Mutating a minibinder against type II secretion system protein M

The starting design is a 66-residue minibinder that lays its first strand and first helix against type II secretion system protein M from Campylobacterales. All structures and effects on binding described here are computed predictions, not laboratory measurements.

Target sequence: MNMMTLQRYRNEIILFITAMFAIYAFYYKLSATNYVNENKALIQKQISEIIEIESYKKQWKNKGIANKVKIFKRIVPASKVKHFSKKSTKVTLSYINLNTNELNKISNKLLNMPIQIIKLRIKESSKNKFTMEFTCKW

Starting design: SFEIEYEDLVLPDPESREIQKKLIKLAVNVAIGDVEEARKLILELLRESDDPKVLAFVNEAREYIN

Predicted structure:
């Protein structure tokens, strides 16, 4: 009885095990596919976040430079600043009656800033008195 | 009276930025009358750049201090 019963259910047991493996393989395939799609979406999101972060760094860099160029208005007495015109990414400055120390101080500040100098004019207006004019952008 | 436009000289590469720094230093030293430093910078710029605008400025500075 047990031997015939076991042989009789042998096919049903094989079908059940086969169905379980087929179901498992199907769910594993779906999970692997979903995992790949989730990683692809995660990678795309990470790339988008990196691009956004680089954009914020660029904006902070430009705002930082725009604030730093305001120092050129204060680096000498206001009476020596003939002209100051600041735009979002460009500035023009003109100075009068600079002494040698003030000229060197302004030029050293220019050298240490990440800015493009478009125009620079320096003239000795009288003994040890200089005019300086520059335009720069960033 | 030195006047130079740096628009074509200021590119984001490191060599152009060093040339720009030397041009600014040259302009300042010529203006204040430090002839020795100005001549040093002229020689450095002549060795380091073939840009016609740099060479024109360097030649103008050389004539001014003579």
């Amino acid at each position: 009885m047990n031997m015939m019963t076991l042989q009789r259910y042998r096919n049903e047991i094989i079908l059940f095990i086969t169905a379980m493996f087929a179901i498992y393989a199907f769910y594993y395939k779906l999970s692997a596919t979903n995992y790949v799609n989730e990683n692809k979406a995660l990678i795309q999101k990470q790339i988008s976040e990196i691009i956004e972060i680089e954009s914020y760094k660029k904006q902070w860099k430009n705002k930082g430079i725009a604030n730093k160029v305001k120092i050129f208005k204060r680096i000498v007495p206001a009476s020596k600043v003939k002209h100051f015109s600041k735009k979002s990414t460009k500035v023009t400055l003109s100075y009068i009656n600079l002494n040698t120390n003030e000229l060197n101080k302004i030029s050293n500040k220019l050298l240490n800033m990440p800015i493009q100098i478009i125009k620079l004019r320096i003239k000795e207006s009288s003994k040890n008195k200089f005019t300086m004019e520059f335009t720069c952008k960033w | 009276s030195f006047e130079i436009e740096y628009e074509d000289l200021v590119l984001p590469d490191p060599e152009s930025r060093e040339i720009q720094k030397k041009l600014i230093k040259l302009a300042v030293n010529v203006a204040i009358g430090d002839v020795e430093e100005a001549r040093k910078l002229i020689l450095e710029l002549l060795r380091e750049s073939d840009d016609p605008k740099v060479l024109a400025f360097v030649n103008e500075a050389r004539e001014y201090i003579n």

On the binder's strand, Glu3 rests against target Arg121 and Tyr6 against target Leu120, while Val10 in the following loop meets target Gln116. In the helix, binder Arg17 hydrogen-bonds to the backbone of target Met113. Binder Gln20, Lys21, Ile24, Lys25, Val28, Ala31 and Ile32 cover a largely hydrophobic target surface made of Thr100, Leu103, Leu111, Ile117, Leu120, Ile122 and Phe130.

Each variant is built on and compared with the template, the best design so far. All mutations are in the binder, and residues numbered 100 or higher belong to the target.

The variant p.Glu5Leu + p.Ala31Val is predicted to leave binding about the same. Leu5 leans on target Lys119, which the glutamate only grazes. Val31 keeps the alanine's contacts with target Ile122 and Phe130 and adds Lys123. The extra nonpolar bulk appears to fit without earning anything, and the starting design remains the template.

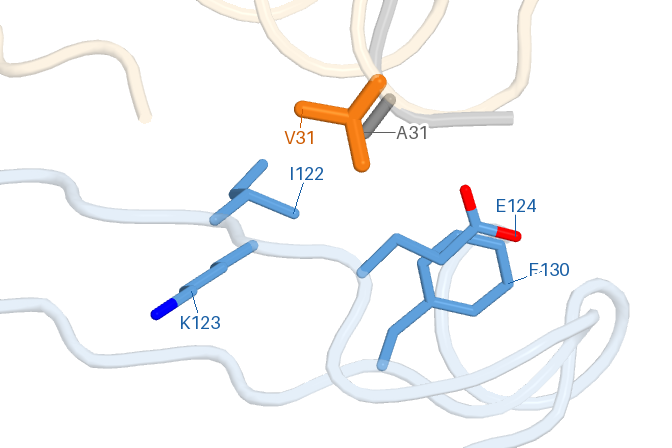
Close-up of p.Ala31Val, with the old side chain gray, the new one orange, and target Ile122, Lys123, Glu124 and Phe130 blue. Throughout, dashed lines are the polar contacts of just the one model drawn; the text goes by what most predictions agree on, which may be fewer bonds.

With p.Glu3Val + p.Val10Asn, predicted binding is essentially unchanged. Valine takes over the contact with target Arg121, while Asn10 lets go of target Gln116. Unless the two effects cancel, neither the acid at position 3 nor this loop contact seems essential. Neither mutation is kept.

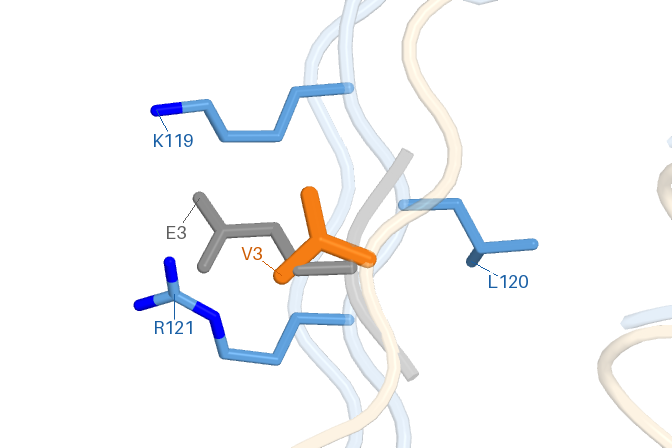
The mutation p.Glu3Val beside target Lys119, Leu120 and Arg121.

The pair p.Gln20Leu + p.Lys21Met is predicted to diminish binding greatly. In the template, Gln20 lies against target Ile117 and Lys21 against target Leu111. With both made nonpolar, the binder cannot be placed reliably, so there are no new contacts to read. This stretch of helix may need a polar side chain, though either mutation could be responsible. The template stands.

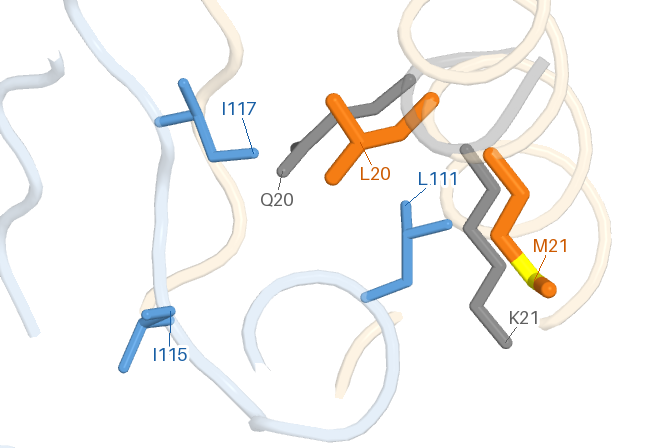
The mutations p.Gln20Leu + p.Lys21Met with target Leu111, Ile115 and Ile117.

For p.Glu7Trp + p.Ala31Tyr, the prediction is diminished binding. Glu7 only brushes target Ile118, whereas the small Ala31 sits against target Ile122 and Phe130. The variant's position on the target is uncertain. Crowding by the tyrosine ring is a plausible cause, but this pair cannot separate it from an effect of the tryptophan. Both are dropped.

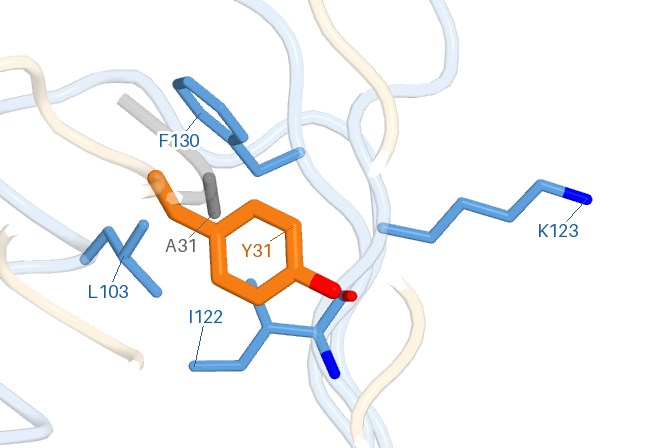
The mutation p.Ala31Tyr among target Leu103, Ile122, Lys123 and Phe130.

Next, p.Ile4Met + p.Leu43Arg is predicted to boost binding. Where Ile4 makes only glancing contact with target Leu120, Met4 forms a backbone-to-backbone hydrogen bond with target Ile122. Position 43, in the second helix, has no lasting contact with the target before or after. Elsewhere, binder Phe2 gains target Ile122 as Ala31 loses it, Val28 trades target Leu103 for Ser107, and Gln20 gives up its packing against target Ile117.

Since the new bond uses main-chain atoms, methionine may act indirectly, letting the two strands pair more closely. A contribution from Arg43 cannot be excluded, and both mutations enter the template.

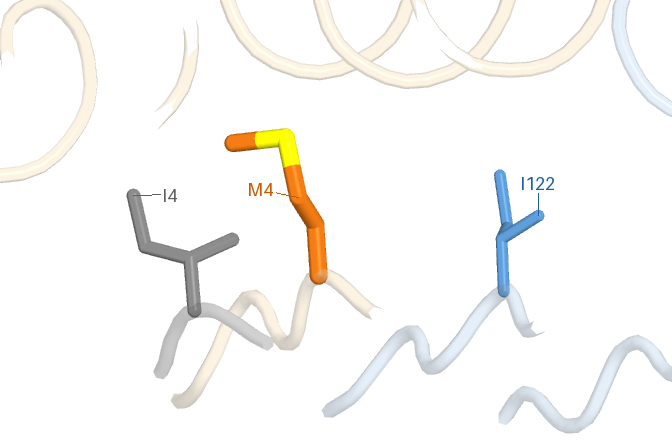
The mutation p.Ile4Met near target Ile122, with the old binder laid onto the new pose.

Predicted binding holds steady with p.Gln20Glu + p.Glu63Ser. In the current template, Gln20 hydrogen-bonds to the backbone of target Ile117, whereas Glu20 merely skims target Gln116. Position 63, in the third helix, stays out of the interface. The hydrogen bond seems dispensable, at least when a polar residue of similar size takes over. The template is unchanged.

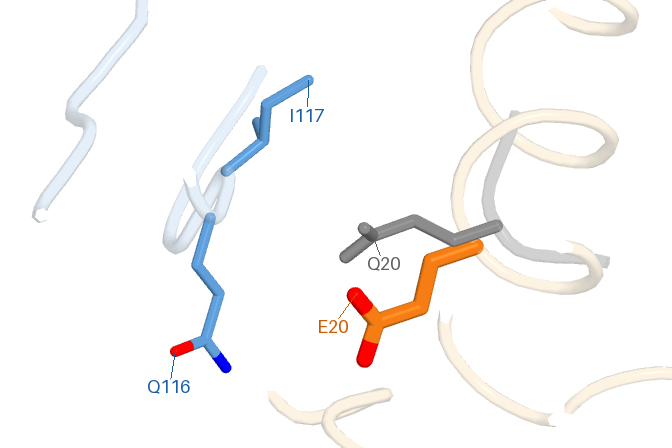
The mutation p.Gln20Glu with target Gln116 and Ile117.

The combination p.Ser1His + p.Lys25Phe is predicted to diminish binding. Residue 1 hardly reaches target Glu124 in either form, and Phe25 rests on target Leu111 as the lysine does. Binder Arg17 even gains a contact with target Pro114. These contacts do not explain the loss, and both mutations are set aside.

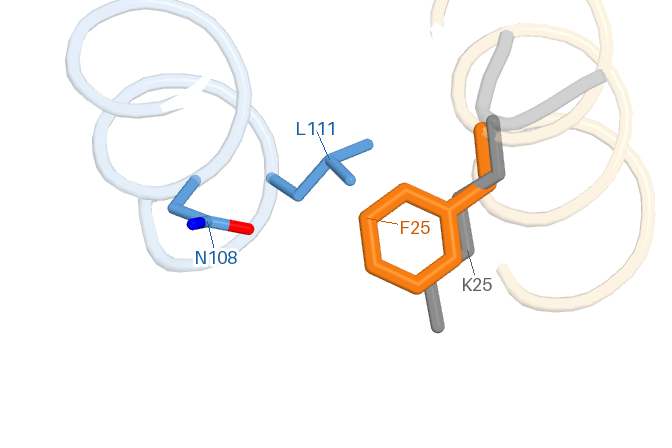
The mutation p.Lys25Phe beside target Asn108 and Leu111.

On its own, p.Glu7Lys is predicted to boost binding. Both side chains only graze target Ile118, so no new contact accounts for the gain. The cause may be electrostatic: the facing target strand carries Lys119, Arg121 and Lys123, but the binder's own strand is crowded with acids, and removing one could ease repulsion within it. Lys7 joins the template.

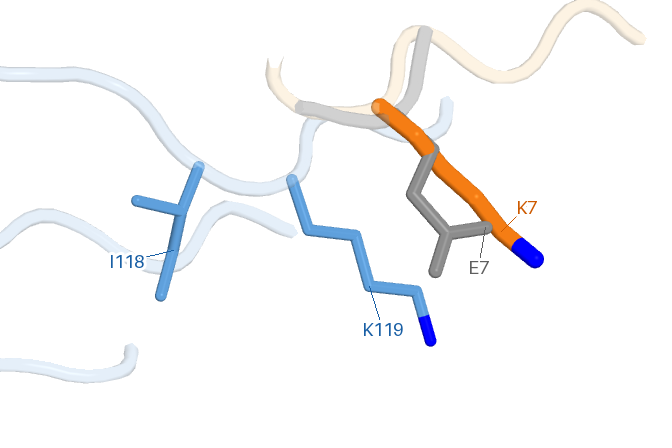
The mutation p.Glu7Lys with target Ile118 and Lys119.

Tried alone, p.Ala31Tyr is predicted to diminish binding sharply. The template's Ala31 touches target Phe130, and with tyrosine there the binder finds no dependable placement. This time the loss belongs to a single mutation. Given that valine is tolerated in an earlier variant, the site probably has room for a small side chain but not for a large ring. Ala31 stays.

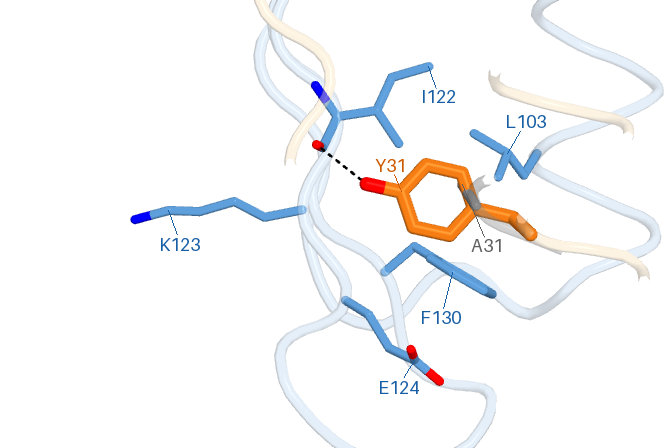
The mutation p.Ala31Tyr among target Leu103, Ile122, Lys123, Glu124 and Phe130.

The single mutation p.Tyr6Phe diminishes predicted binding. Tyr6 lies against target Ile117 and shares a backbone hydrogen bond with target Leu120, while Phe6 touches both residues without that bond. Binder Gln20 gains a hydrogen bond to the backbone of target Ile115, and Ala31 regains target Ile122. However, binder Phe2 loses both its contact with target Ile122 and its backbone bond to Glu124, and Glu3 leaves target Lys123. Removing the hydroxyl appears to loosen the strand here, so the template keeps tyrosine.

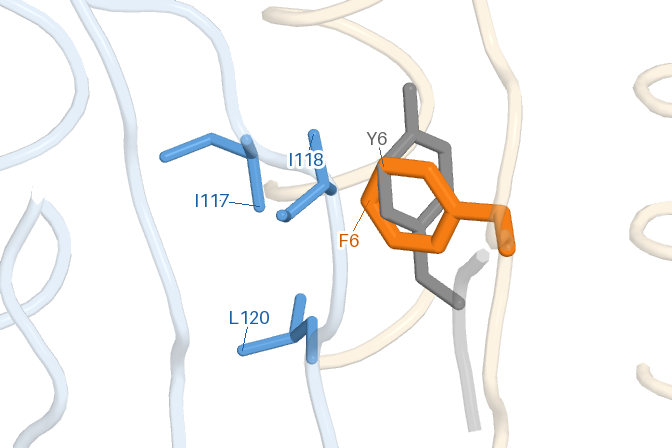
The mutation p.Tyr6Phe with target Ile117, Ile118 and Leu120.

With p.Phe2Tyr + p.Glu5Arg, binding is predicted to diminish steeply. In the template, Phe2 engages target Ile122 and Glu124, while Glu5 forms a salt bridge with target Lys119 and lies along Arg121. Neither replacement holds on to the target. Since leucine is tolerated at position 5, repulsion between Arg5 and the basic target strand is a likelier cause than loss of the acid alone. The new hydroxyl at position 2 may also contribute, and neither mutation is retained.

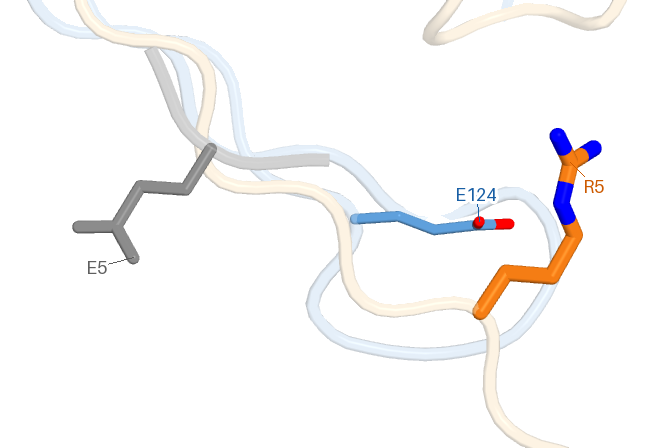
The mutation p.Glu5Arg, with target Glu124 drawn and the old binder laid onto the new pose.

The variant p.Phe2Met + p.Gln20Phe is predicted to diminish binding severely. It alters both the strand, where Phe2 meets target Ile122 and Glu124, and the helix, where Gln20 bonds to the backbone of target Ile117. No trustworthy arrangement of the complex emerges. The result fits a preference for polarity at position 20, although neither hydrophobic replacement there is tested alone. The template carries on as before.

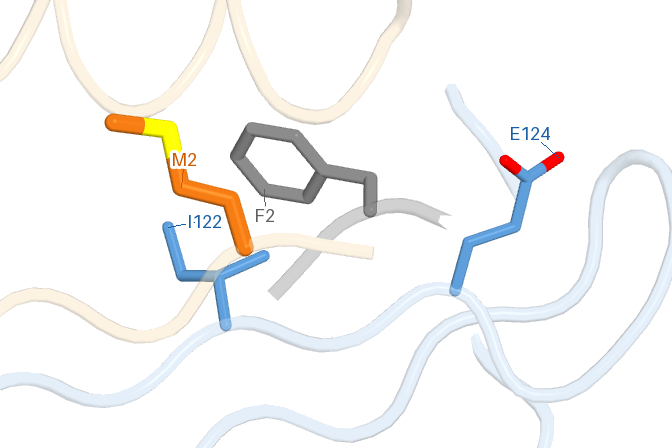
The mutation p.Phe2Met beside target Ile122 and Glu124.

For p.Ala27Leu + p.Asn59Asp, the prediction is a boost in binding. Ala27 scarcely reaches target Ile122, but the longer leucine settles against both Leu120 and Ile122. Position 59, in the third helix, makes no persistent target contact in either form, and binder Ala31 loses target Phe130. Better filling of the hydrophobic space between the binder's helix and the target's strand is the likely reason, though Leu27 is not tested apart from Asp59. Both pass into the template.

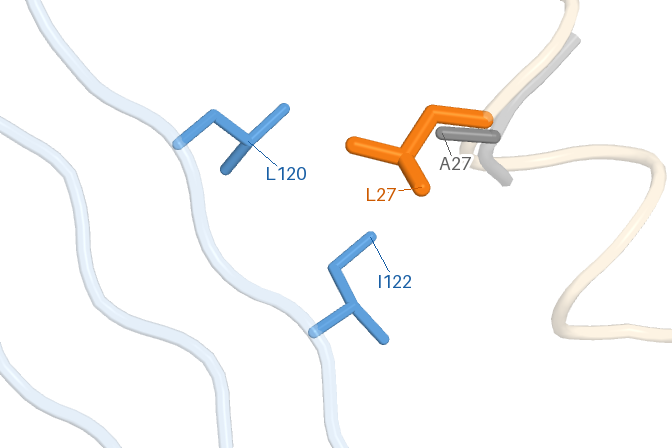
The mutation p.Ala27Leu with target Leu120 and Ile122.

Combining p.Tyr6Phe + p.Arg47Glu is predicted to diminish binding. Phe6 preserves the tyrosine's contact with target Ile117 and its backbone bond with Leu120, and position 47 in the second helix is outside the interface either way. The contacts offer no explanation, and the pair is discarded.

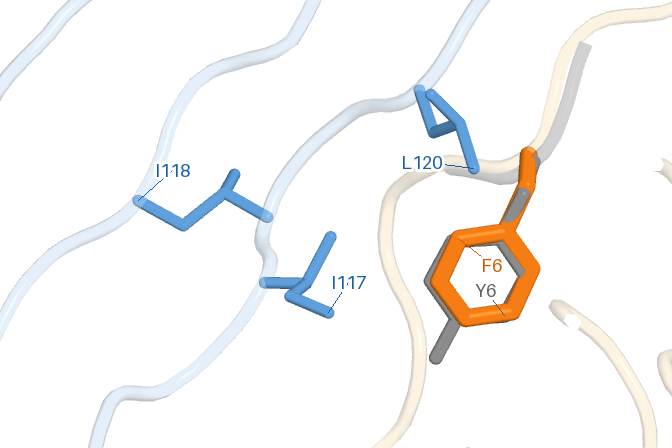
The mutation p.Tyr6Phe near target Ile117, Ile118 and Leu120.

By itself on the same template, p.Tyr6Phe again diminishes predicted binding, so the loss does not require Glu47. The contacts with target Ile117 and Leu120 survive, which means the loosened strand seen earlier cannot be the general explanation. The hydroxyl seems to matter in a way these contacts do not reveal. Tyr6 remains.

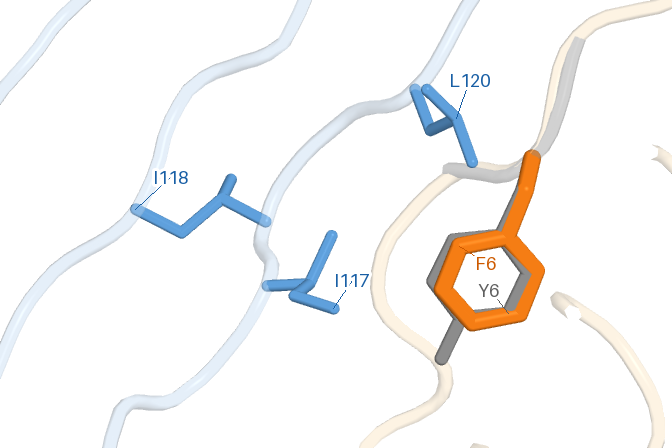
Target Ile117, Ile118 and Leu120 around the mutation p.Tyr6Phe.

The pair p.Lys7Thr + p.Asp8Lys makes no appreciable difference to predicted binding. Thr7, like the lysine, only brushes target Ile118 and Lys119. Lys8 keeps the aspartate's backbone bond with target Ile118, and it also leans on that residue and hydrogen-bonds to target Gln116. Binder Tyr6 gains target Leu120 and Ile32 gains target Leu103, while Gln20 loses its bond to target Ile117. The added contacts bring no net benefit, and the variant is not adopted. The tolerance of threonine fits the idea that shedding the acid is what helps at position 7.

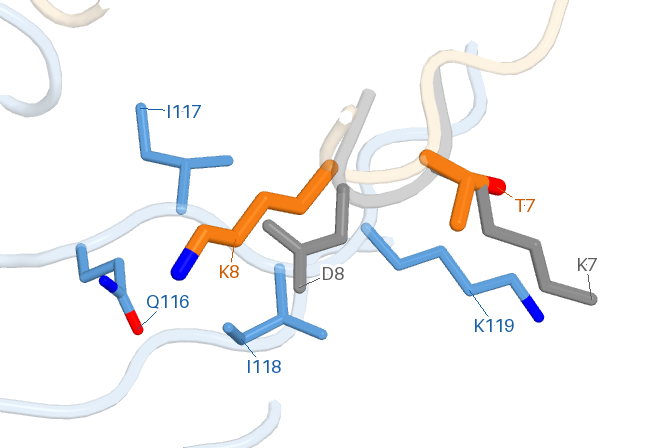
The mutations p.Lys7Thr + p.Asp8Lys with target Gln116, Ile117, Ile118 and Lys119.

The best design overall carries p.Ile4Met + p.Glu7Lys + p.Ala27Leu + p.Leu43Arg + p.Asn59Asp. Together these are predicted to boost binding greatly over the start, and the interface is modelled with confidence.

Final design: SFEMEYKDLVLPDPESREIQKKLIKLLVNVAIGDVEEARKLIRELLRESDDPKVLAFVDEAREYIN

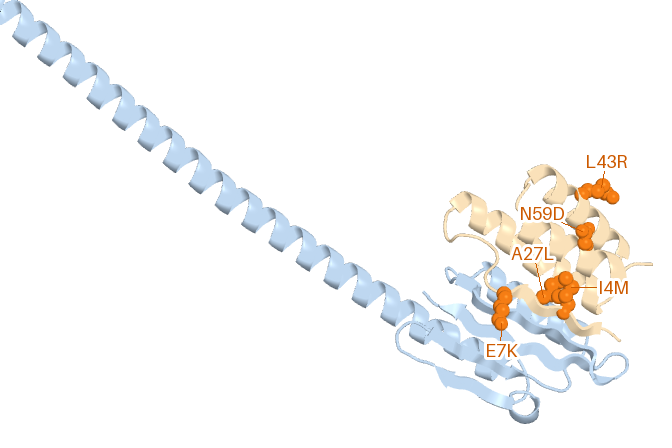
The whole final complex, with the target pale blue, the binder pale orange and the side chains that differ from the start as orange spheres.

Against this target, the predictions favor a binder that pairs a strand with the target's strand and covers the neighboring hydrophobic surface with a helix. Binder Phe2, Met4, Tyr6 and Asp8 make backbone hydrogen bonds with target Glu124, Ile122, Leu120 and Ile118, respectively. The favored strand has phenylalanine at position 2, methionine at 4, tyrosine at 6 and no acid at 7. Position 5, facing target Lys119 and Arg121, accepts glutamate or leucine.

On the helix, the predictions favor aliphatic side chains at positions 24 and 27, which between them cover target Leu111, Ile117, Leu120 and Ile122. Binder Val28 and Ile32 extend the contact to target Ser107 and Thr100, and Lys21 and Lys25 lie against target Leu111. Polar side chains at 17 and 20 reach the target's backbone, and position 31 is best kept small.

The clearest changes to avoid are tyrosine at 31 and phenylalanine at 6, each of which diminishes predicted binding alone. Hydrophobic residues at 20, arginine at 5 and the replacements tried at 2, 21 and 25 also look unfavorable, though that evidence comes only from paired mutations.